Reading nanobody variants against a DUF427 protein

A site rich in alanine, proline and acidic residues poses a double problem: a binder must fit against small nonpolar groups while compensating any carboxylate it takes out of water. Here the site belongs to a DUF427 domain-containing protein from Gammaproteobacteria, and the binder is a nanobody.

Target sequence: MAAKRDDRIHLEAAPVRVRVSAGEVLLADSRDAITLHERGYPTRWYLPHADIAPDRLNPSTTRTHCPHKGEAQYYHLQLPGGETLEDAAWAYRQPIEAVAAIAGRVAFDHPQLRLHVESA

Starting nanobody: QVQLVESGGALVQPGGSLRLSCAASGFTIRDYLMRWYRQAPGKEREWVAGILVPYNVTSYEDSVKGRFTISRDDARNTVYLQMNSLKPEDTAVYYCAARYGPHRPGESTDFYWGQGTQVTVSS

Folding the sequences together gives this model.
């Protein structure tokens, strides 16, 4: 079976519920995530910005570039009580065409975050 | 008036194939999330496959991956479910469902539903 490089990333819009929390604090709750599978990387869920608790994302100066997705723009997450989780979220505002569905959606990764993903 | 009309359901033998159609009216499928669900007697309705049409993002429930393919025909305003290698477990009424694809705050997340088409995979 011949593999083509265009299958490196696979997007799904399966009906899942994604909740993102830090301890007891619920930071996001979405039924409209886009699931991104990338060869060699953990599965990521890209949530609509509207499903994230208000006033929790502060823009970061951190930027990274992925040749298969585009430029990621990072956010710090604000917790109650003043704690900040640095660069714990990111978005591709202008992703490349192959992954246009994730445009402006937010993904999360930080040791203090827990993602709970279940079929919806 | 939004309407979804499924067709193509039939009685087939195990290993057979069917193509289901979901013809939409009252909206253009280009901007919609289109899904197939199924319900076997005595069971809850379950999701089978979906296509987020604006981005051509397709998704499948694990038990149908590799056997079923969802597709769109924008000119006919129709979504299809090609079902291959059918098994008795696939016996169900198949429903088409549609919702505006982009999620926006304050908009309804309710799906429009068709009336269903019966698929029966015998013995």
């Amino acid at each position: 079976m011949a593999a083509k490089r265009d299958d490196r990333i696979h997007l799904e819009a399966a009906p899942v519920r994604v909740r993102v929390s830090a301890g007891e604090v619920l930071l996001a709750d979405s039924r409209d995530a886009i699931t991104l599978h990338e060869r060699g990387y953990p599965t990521r869920w890209y949530l609509p910005h509207a499903d994230i608790a208000p006033d929790r994302l502060n823009p970061s100066t951190t930027r990274t570039h992925c040749p298969h997705k585009g430029e990621a723009q990072y956010y710090h997450l604000q917790l109650p009580g003043g704690e900040t989780l640095e660069d714990a979220a990111w978005a591709y505002r202008q992703p490349i065409e192959a992954v246009a569905a994730i445009a402006g959606r937010v993904a999360f990764d930080h040791p203090q975050l827990r993602l709970h993903v279940e079929s919806a | 008036q939004v309407q979804l009309v499924e067709s193509g359901g039939a009685l087939v033998q195990p290993g057979g194939s069917l193509r289901l159609s979901c013809a939409a009216s009252g909206f253009t499928i280009r901007d919609y999330l289109m899904r197939w669900y199924r319900q076997a007697p005595g069971k809850e309705r379950e999701w089978v496959a979906g296509i987020l049409v604006p981005y051509n993002v397709t998704s499948y429930e694990d038990s149908v991956k590799g056997r079923f393919t969802i597709s769109r025909d924008d000119a006919r305003n129709t979504v299809y479910l090609q079902m291959n290698s059918l098994k008795p477990e696939d016996t169900a009424v198949y429903y088409c469902a549609a919702r505006y694809g982009p999620h926006r705050p304050g908009e309804s997340t309710d799906f429009y539903w068709g009336q269903g088409t019966q698929v029966t995979v015998s013995s």

Every structure and outcome here is computed, with nothing measured in a laboratory. Each mutant is made from, and compared with, the best design so far, called the incumbent. Numbering is sequential along each chain and follows no antibody scheme.

The first mutant carries R99K in CDR3, where arginine forms a salt bridge with target D32. Benchmarked against the incumbent, it ranks far lower for predicted binding. No reliable pose emerges. Lysine keeps the charge, so arginine's reach or forked head probably matters.

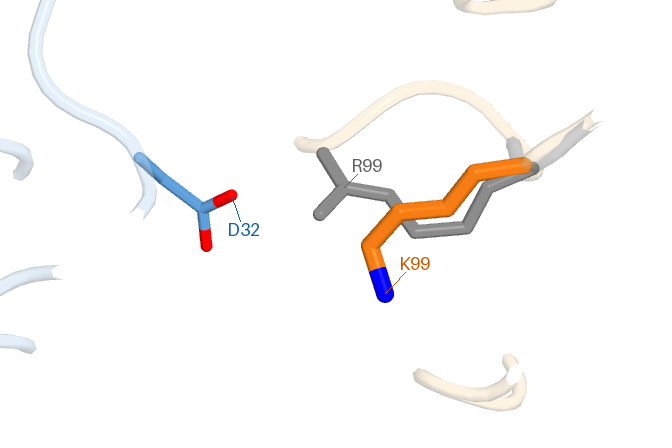
R99K near target D32, laid onto the earlier pose, with the old side chain gray, the new one orange and the target blue. Here and below, any dashes link polar atoms that lie close in one sampled model; the text goes by what most predictions agree on, which may be fewer bonds.

H103R replaces a CDR3 histidine that hydrogen-bonds to target D32 and rests against D32 and P48. Predicted binding improves greatly, and this mutant becomes the incumbent. Arginine keeps the packing and forms salt bridges with target D32 and D51, suggesting that a long cation suits this acidic pair.

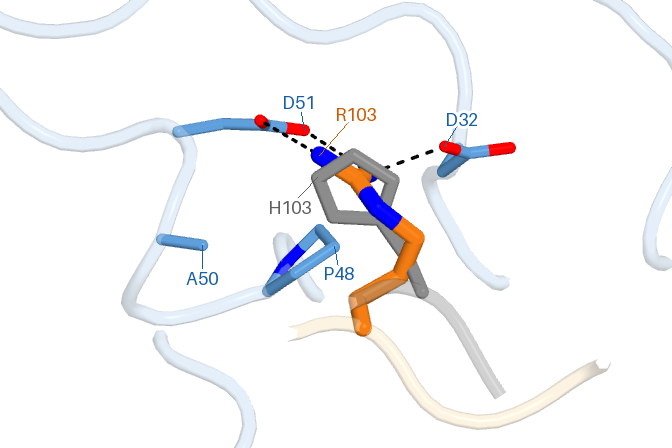
H103R with target D32, P48, A50 and D51.

Y55K replaces a CDR2 tyrosine lying against target A100 and A101. It renders the modelled binder far less sticky, with no dependable pose. Those helical alanines may prefer a broad ring to a flexible, charged chain.

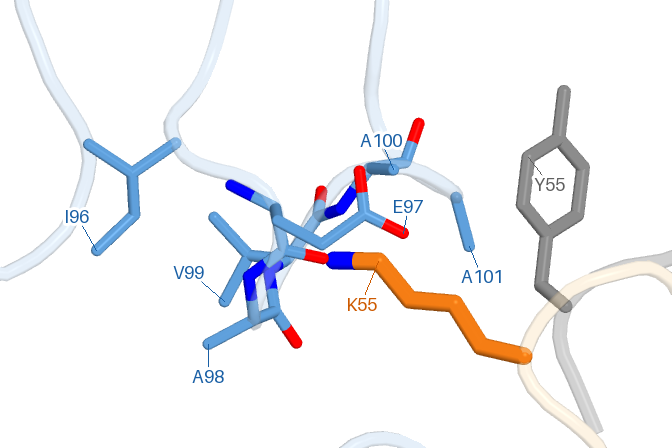
Y55K on the earlier pose, near target A100 and A101.

V57M changes a CDR2 valine touching target L11 and E12, while T109H changes a CDR3 residue with no lasting contact. The pair ranks far below the incumbent for predicted binding. Methionine meets target L11, A13, I34 and A101 but leaves E12, and the histidine remains unengaged. Wider contact need not mean better fit, though neither replacement is tested alone.

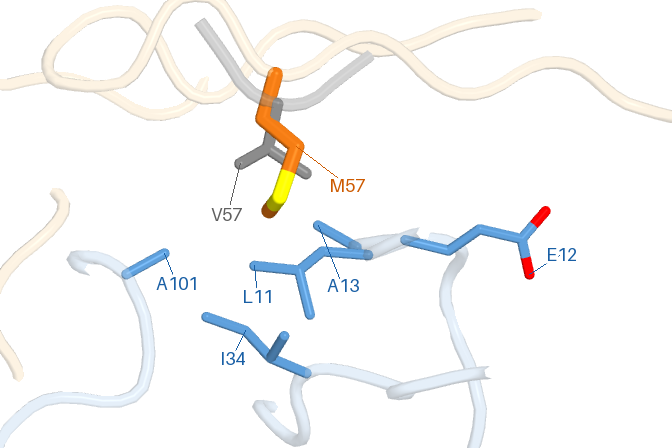
V57M among target L11, E12, A13, I34 and A101.

R35W replaces the CDR1 arginine that leans on target P15. Computed binding suffers badly, and no convincing pose forms. Rings often stack well on proline, but this one may be too bulky for the space.

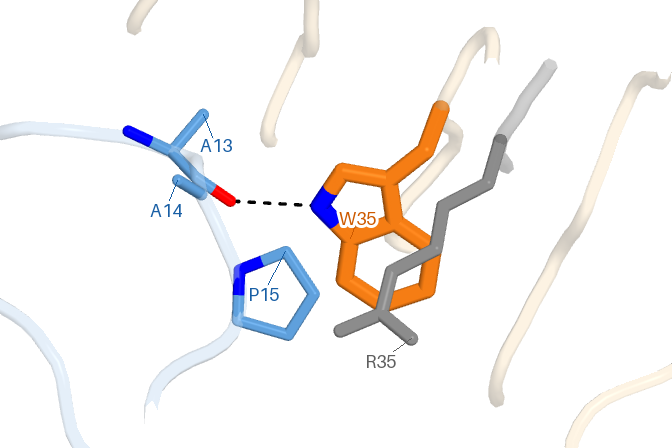
R35W beside target A13, A14 and P15.

R103F exchanges the arginine bridging target D32 and D51 for phenylalanine. The binder is predicted to be much less sticky. The ring lies against target P48, H49 and A50. Binder R35 gains a hydrogen bond to the target's A13 backbone, while binder P105 leaves target A50. The new contacts apparently cannot repay the lost salt bridges.

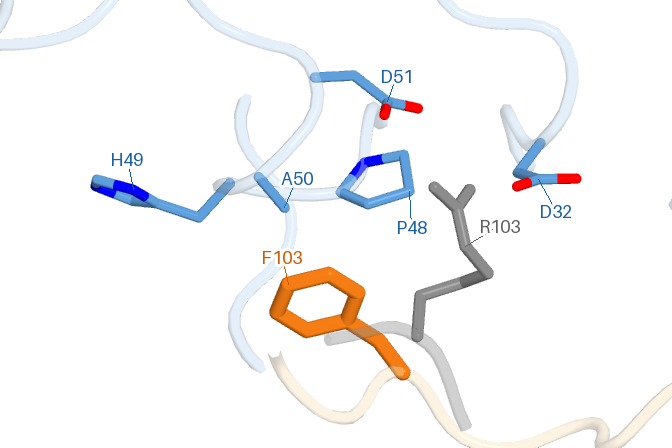
R103F with target D32, P48, H49, A50 and D51.

R103A trims the same bridging arginine to a methyl group. Against the incumbent, it ranks far lower for predicted binding. The complex cannot be placed with confidence, plausibly because alanine offers neither reach nor charge.

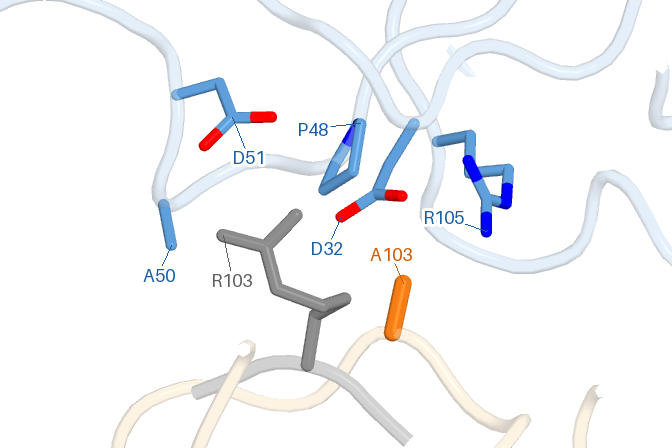
R103A near target D32, P48 and D51.

V57I enlarges the valine on target L11 and E12, and R103S shortens the arginine on target D32, P48 and D51. Expected binding suffers heavily. Isoleucine keeps valine's partners, but serine retains only P48. Binder K65 also loses its salt bridge to target E12, and binder P105 its contact with target A50. Serine is the likelier cause, given the other losses at 103.

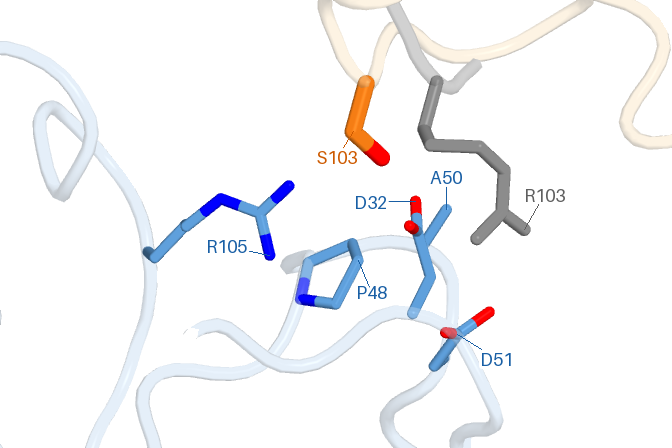
R103S near target D32, P48 and D51.

R35F and P105K alter the CDR1 contact with target P15 and the CDR3 contact with target A50. Together they render the modelled binder far less sticky. With no trustworthy pose, the blame cannot be divided, although the result echoes the earlier aromatic at 35.

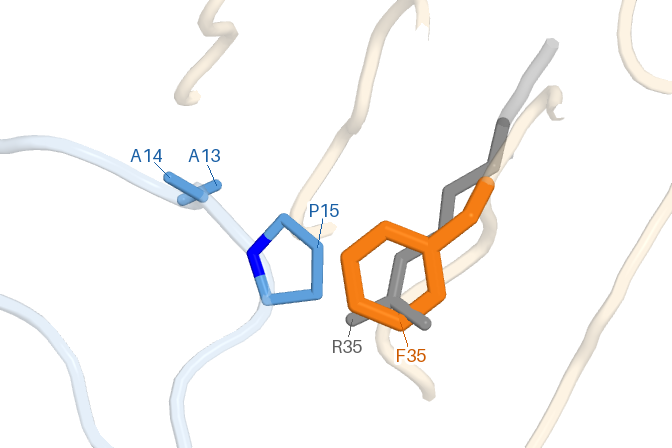
R35F beside target A13, A14 and P15.

S59M replaces a CDR2 serine that hydrogen-bonds to the target's A13 backbone and touches A14, while P105M replaces the proline on target A50. This mutant ranks far behind the incumbent in predicted binding, and its placement is uncertain. Losing the serine hydroxyl could explain this, but either replacement may contribute.

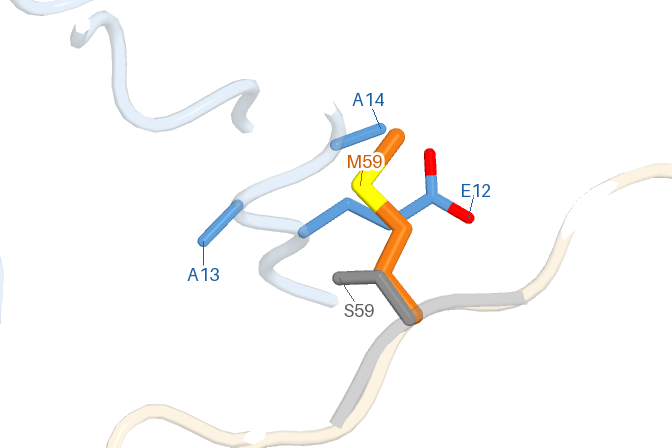
S59M on the earlier pose, with target E12, A13 and A14.

Y55R and R99Y exchange the ring on target A100 and A101 and an arginine paired with target D32. Predicted binding falls sharply, leaving no reliable pose. Both positions have already fared poorly with lysine, so each replacement may remove something useful.

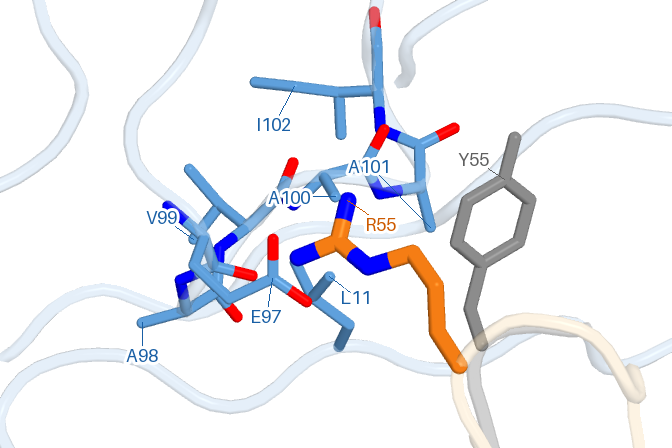
Y55R on the earlier pose, near target L11, A100 and A101.

L52D puts aspartate in place of a CDR2 leucine that only grazes target I34. It leaves the computed binder much less sticky, without a settled pose. So light a contact hardly explains the loss, but burying a carboxylate beside nonpolar groups could be costly.

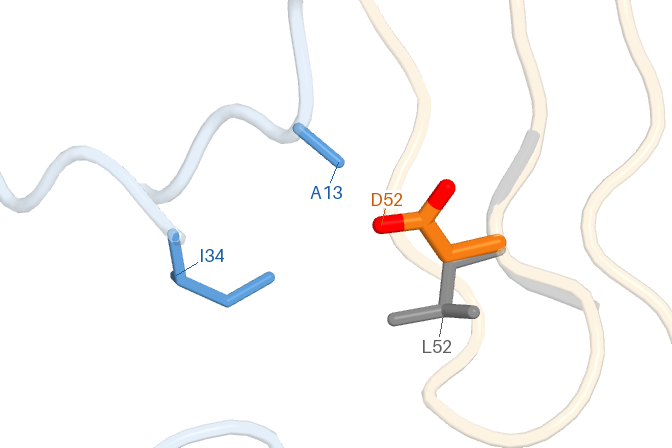
L52D on the earlier pose, with target A13 and I34.

R103L swaps the arginine spanning target D32 and D51 for leucine. Set against the incumbent, it ranks far lower for predicted binding. Leucine still nestles against target D32 and P48, but the arginine's salt bridges vanish, as does that between binder K65 and target E12. Packing alone seems insufficient here.

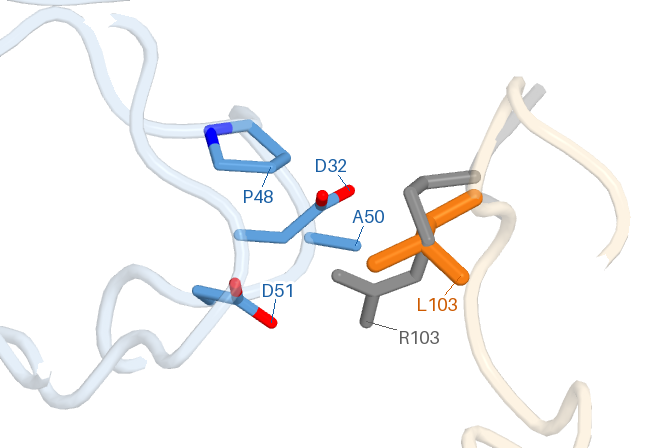
R103L with target D32, P48, A50 and D51.

V57L lengthens the valine beside target L11 and E12. Predicted binding is essentially unaffected, and the incumbent stays. Leucine touches target L11 and A13, while binder S59 shifts its packing from target A14 to A13. The site appears to absorb this modest change of shape.

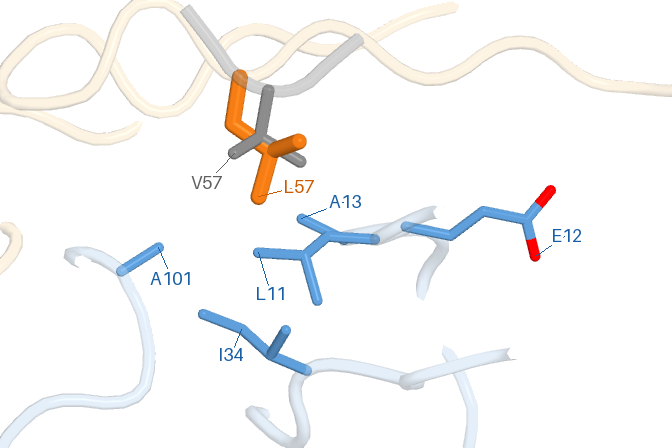
V57L among target L11, E12, A13, I34 and A101.

V57F puts a ring where that valine meets target L11 and E12. This renders the modelled binder far less sticky, and no credible pose results. Since leucine is tolerated, size or rigidity is the probable obstacle.

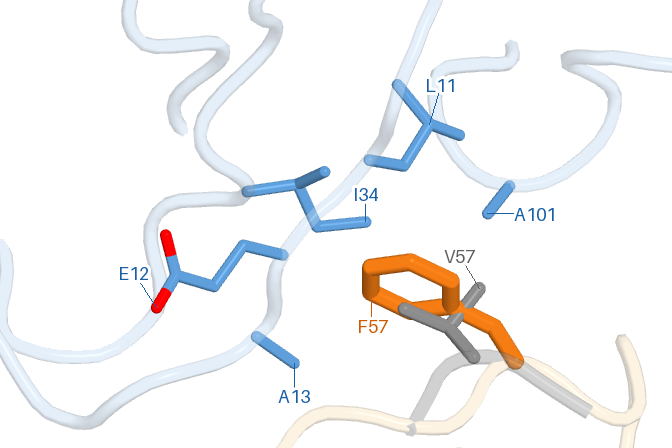
V57F among target L11, E12, A13, I34 and A101.

R103Y substitutes tyrosine for the arginine paired with target D32 and D51. It ranks lower than the incumbent for predicted binding, though the drop is milder than with phenylalanine. Tyrosine touches target P48 and hydrogen-bonds to the A50 backbone, perhaps partly offsetting the missing salt bridges. Again, binder R35 gains a bond to the target's A13 backbone and binder P105 leaves target A50.

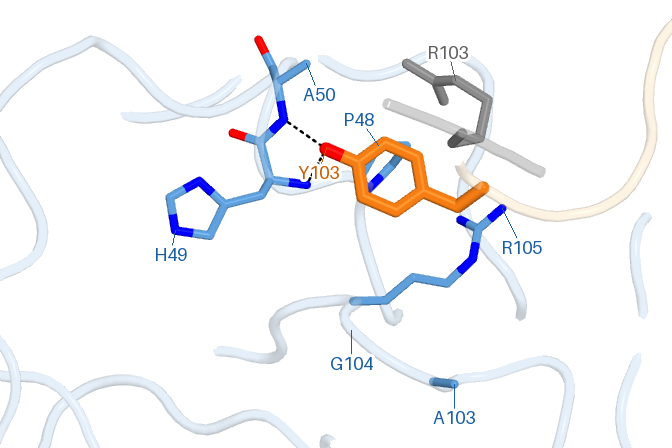
R103Y near target P48, H49 and A50, with the old binder laid onto the new pose.

G101A and P105R change a CDR3 glycine with no stable contact and the proline resting on target A50. Predicted binding improves, and both replacements pass into the new incumbent. The arginine hydrogen-bonds to the backbone of target H49 and I52 and lies against A50 and P54, while the new alanine just brushes target D32. These contacts point to arginine, but alanine might stiffen the loop, and their effects are not separated.

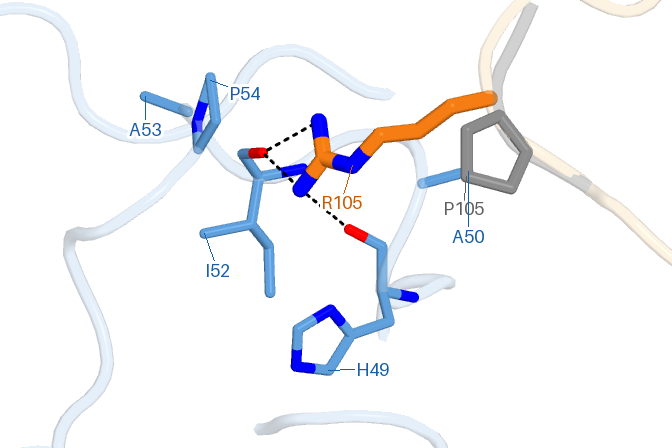
P105R with target H49, A50, I52, A53 and P54.

S59H replaces the serine bonded to the target's A13 backbone, and R103H returns the arginine bridging target D32 and D51 to histidine. The binder is predicted to become far less sticky, with no assured pose. Undoing the earlier gain at 103 probably contributes, and histidine at 59 may add crowding.

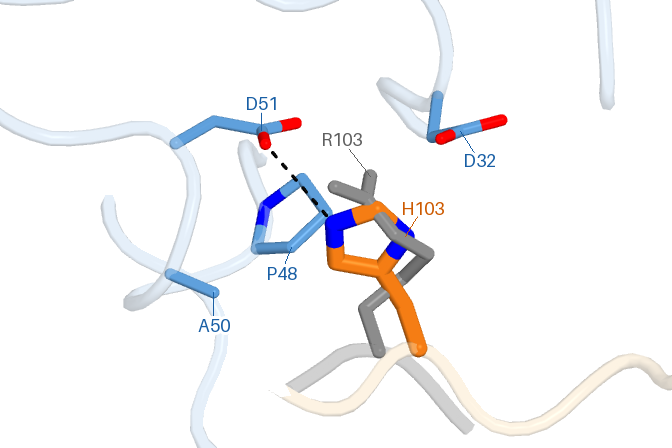
R103H with target D32, P48, A50 and D51.

The best design overall carries H103R, G101A and P105R. It ranks far above the start for predicted binding, and its interface is modelled with confidence.

Final nanobody: QVQLVESGGALVQPGGSLRLSCAASGFTIRDYLMRWYRQAPGKEREWVAGILVPYNVTSYEDSVKGRFTISRDDARNTVYLQMNSLKPEDTAVYYCAARYAPRRRGESTDFYWGQGTQVTVSS

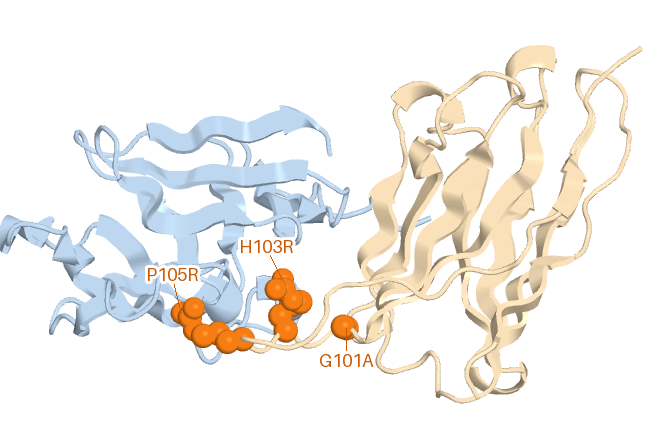
The final complex, with the target pale blue, the binder pale orange and side chains that differ from the start as orange spheres.

Against this target, the predictions favor arginines in CDR3: at 99 for target D32, at 103 for both D32 and D51, and at 105 for the target backbone at H49 and I52. The last of these is supported only in company with alanine at binder position 101. Elsewhere, the favored design keeps tyrosine at 55 against the target's helical alanines and valine at 57 beside target L11, where leucine serves about equally. Binder R35 and framework W47 cover target P15, the small S59 bonds to the target's A13 backbone, and framework K65 pairs with target E12, although 47 and 65 are never varied and 59 never alone.

The predictions disfavor uncharged residues at binder position 103, lysine at 99 or 55, aromatic bulk at 35 or 57, and aspartate at 52. They suggest that a side chain here needs the right reach and shape as well as a suitable charge.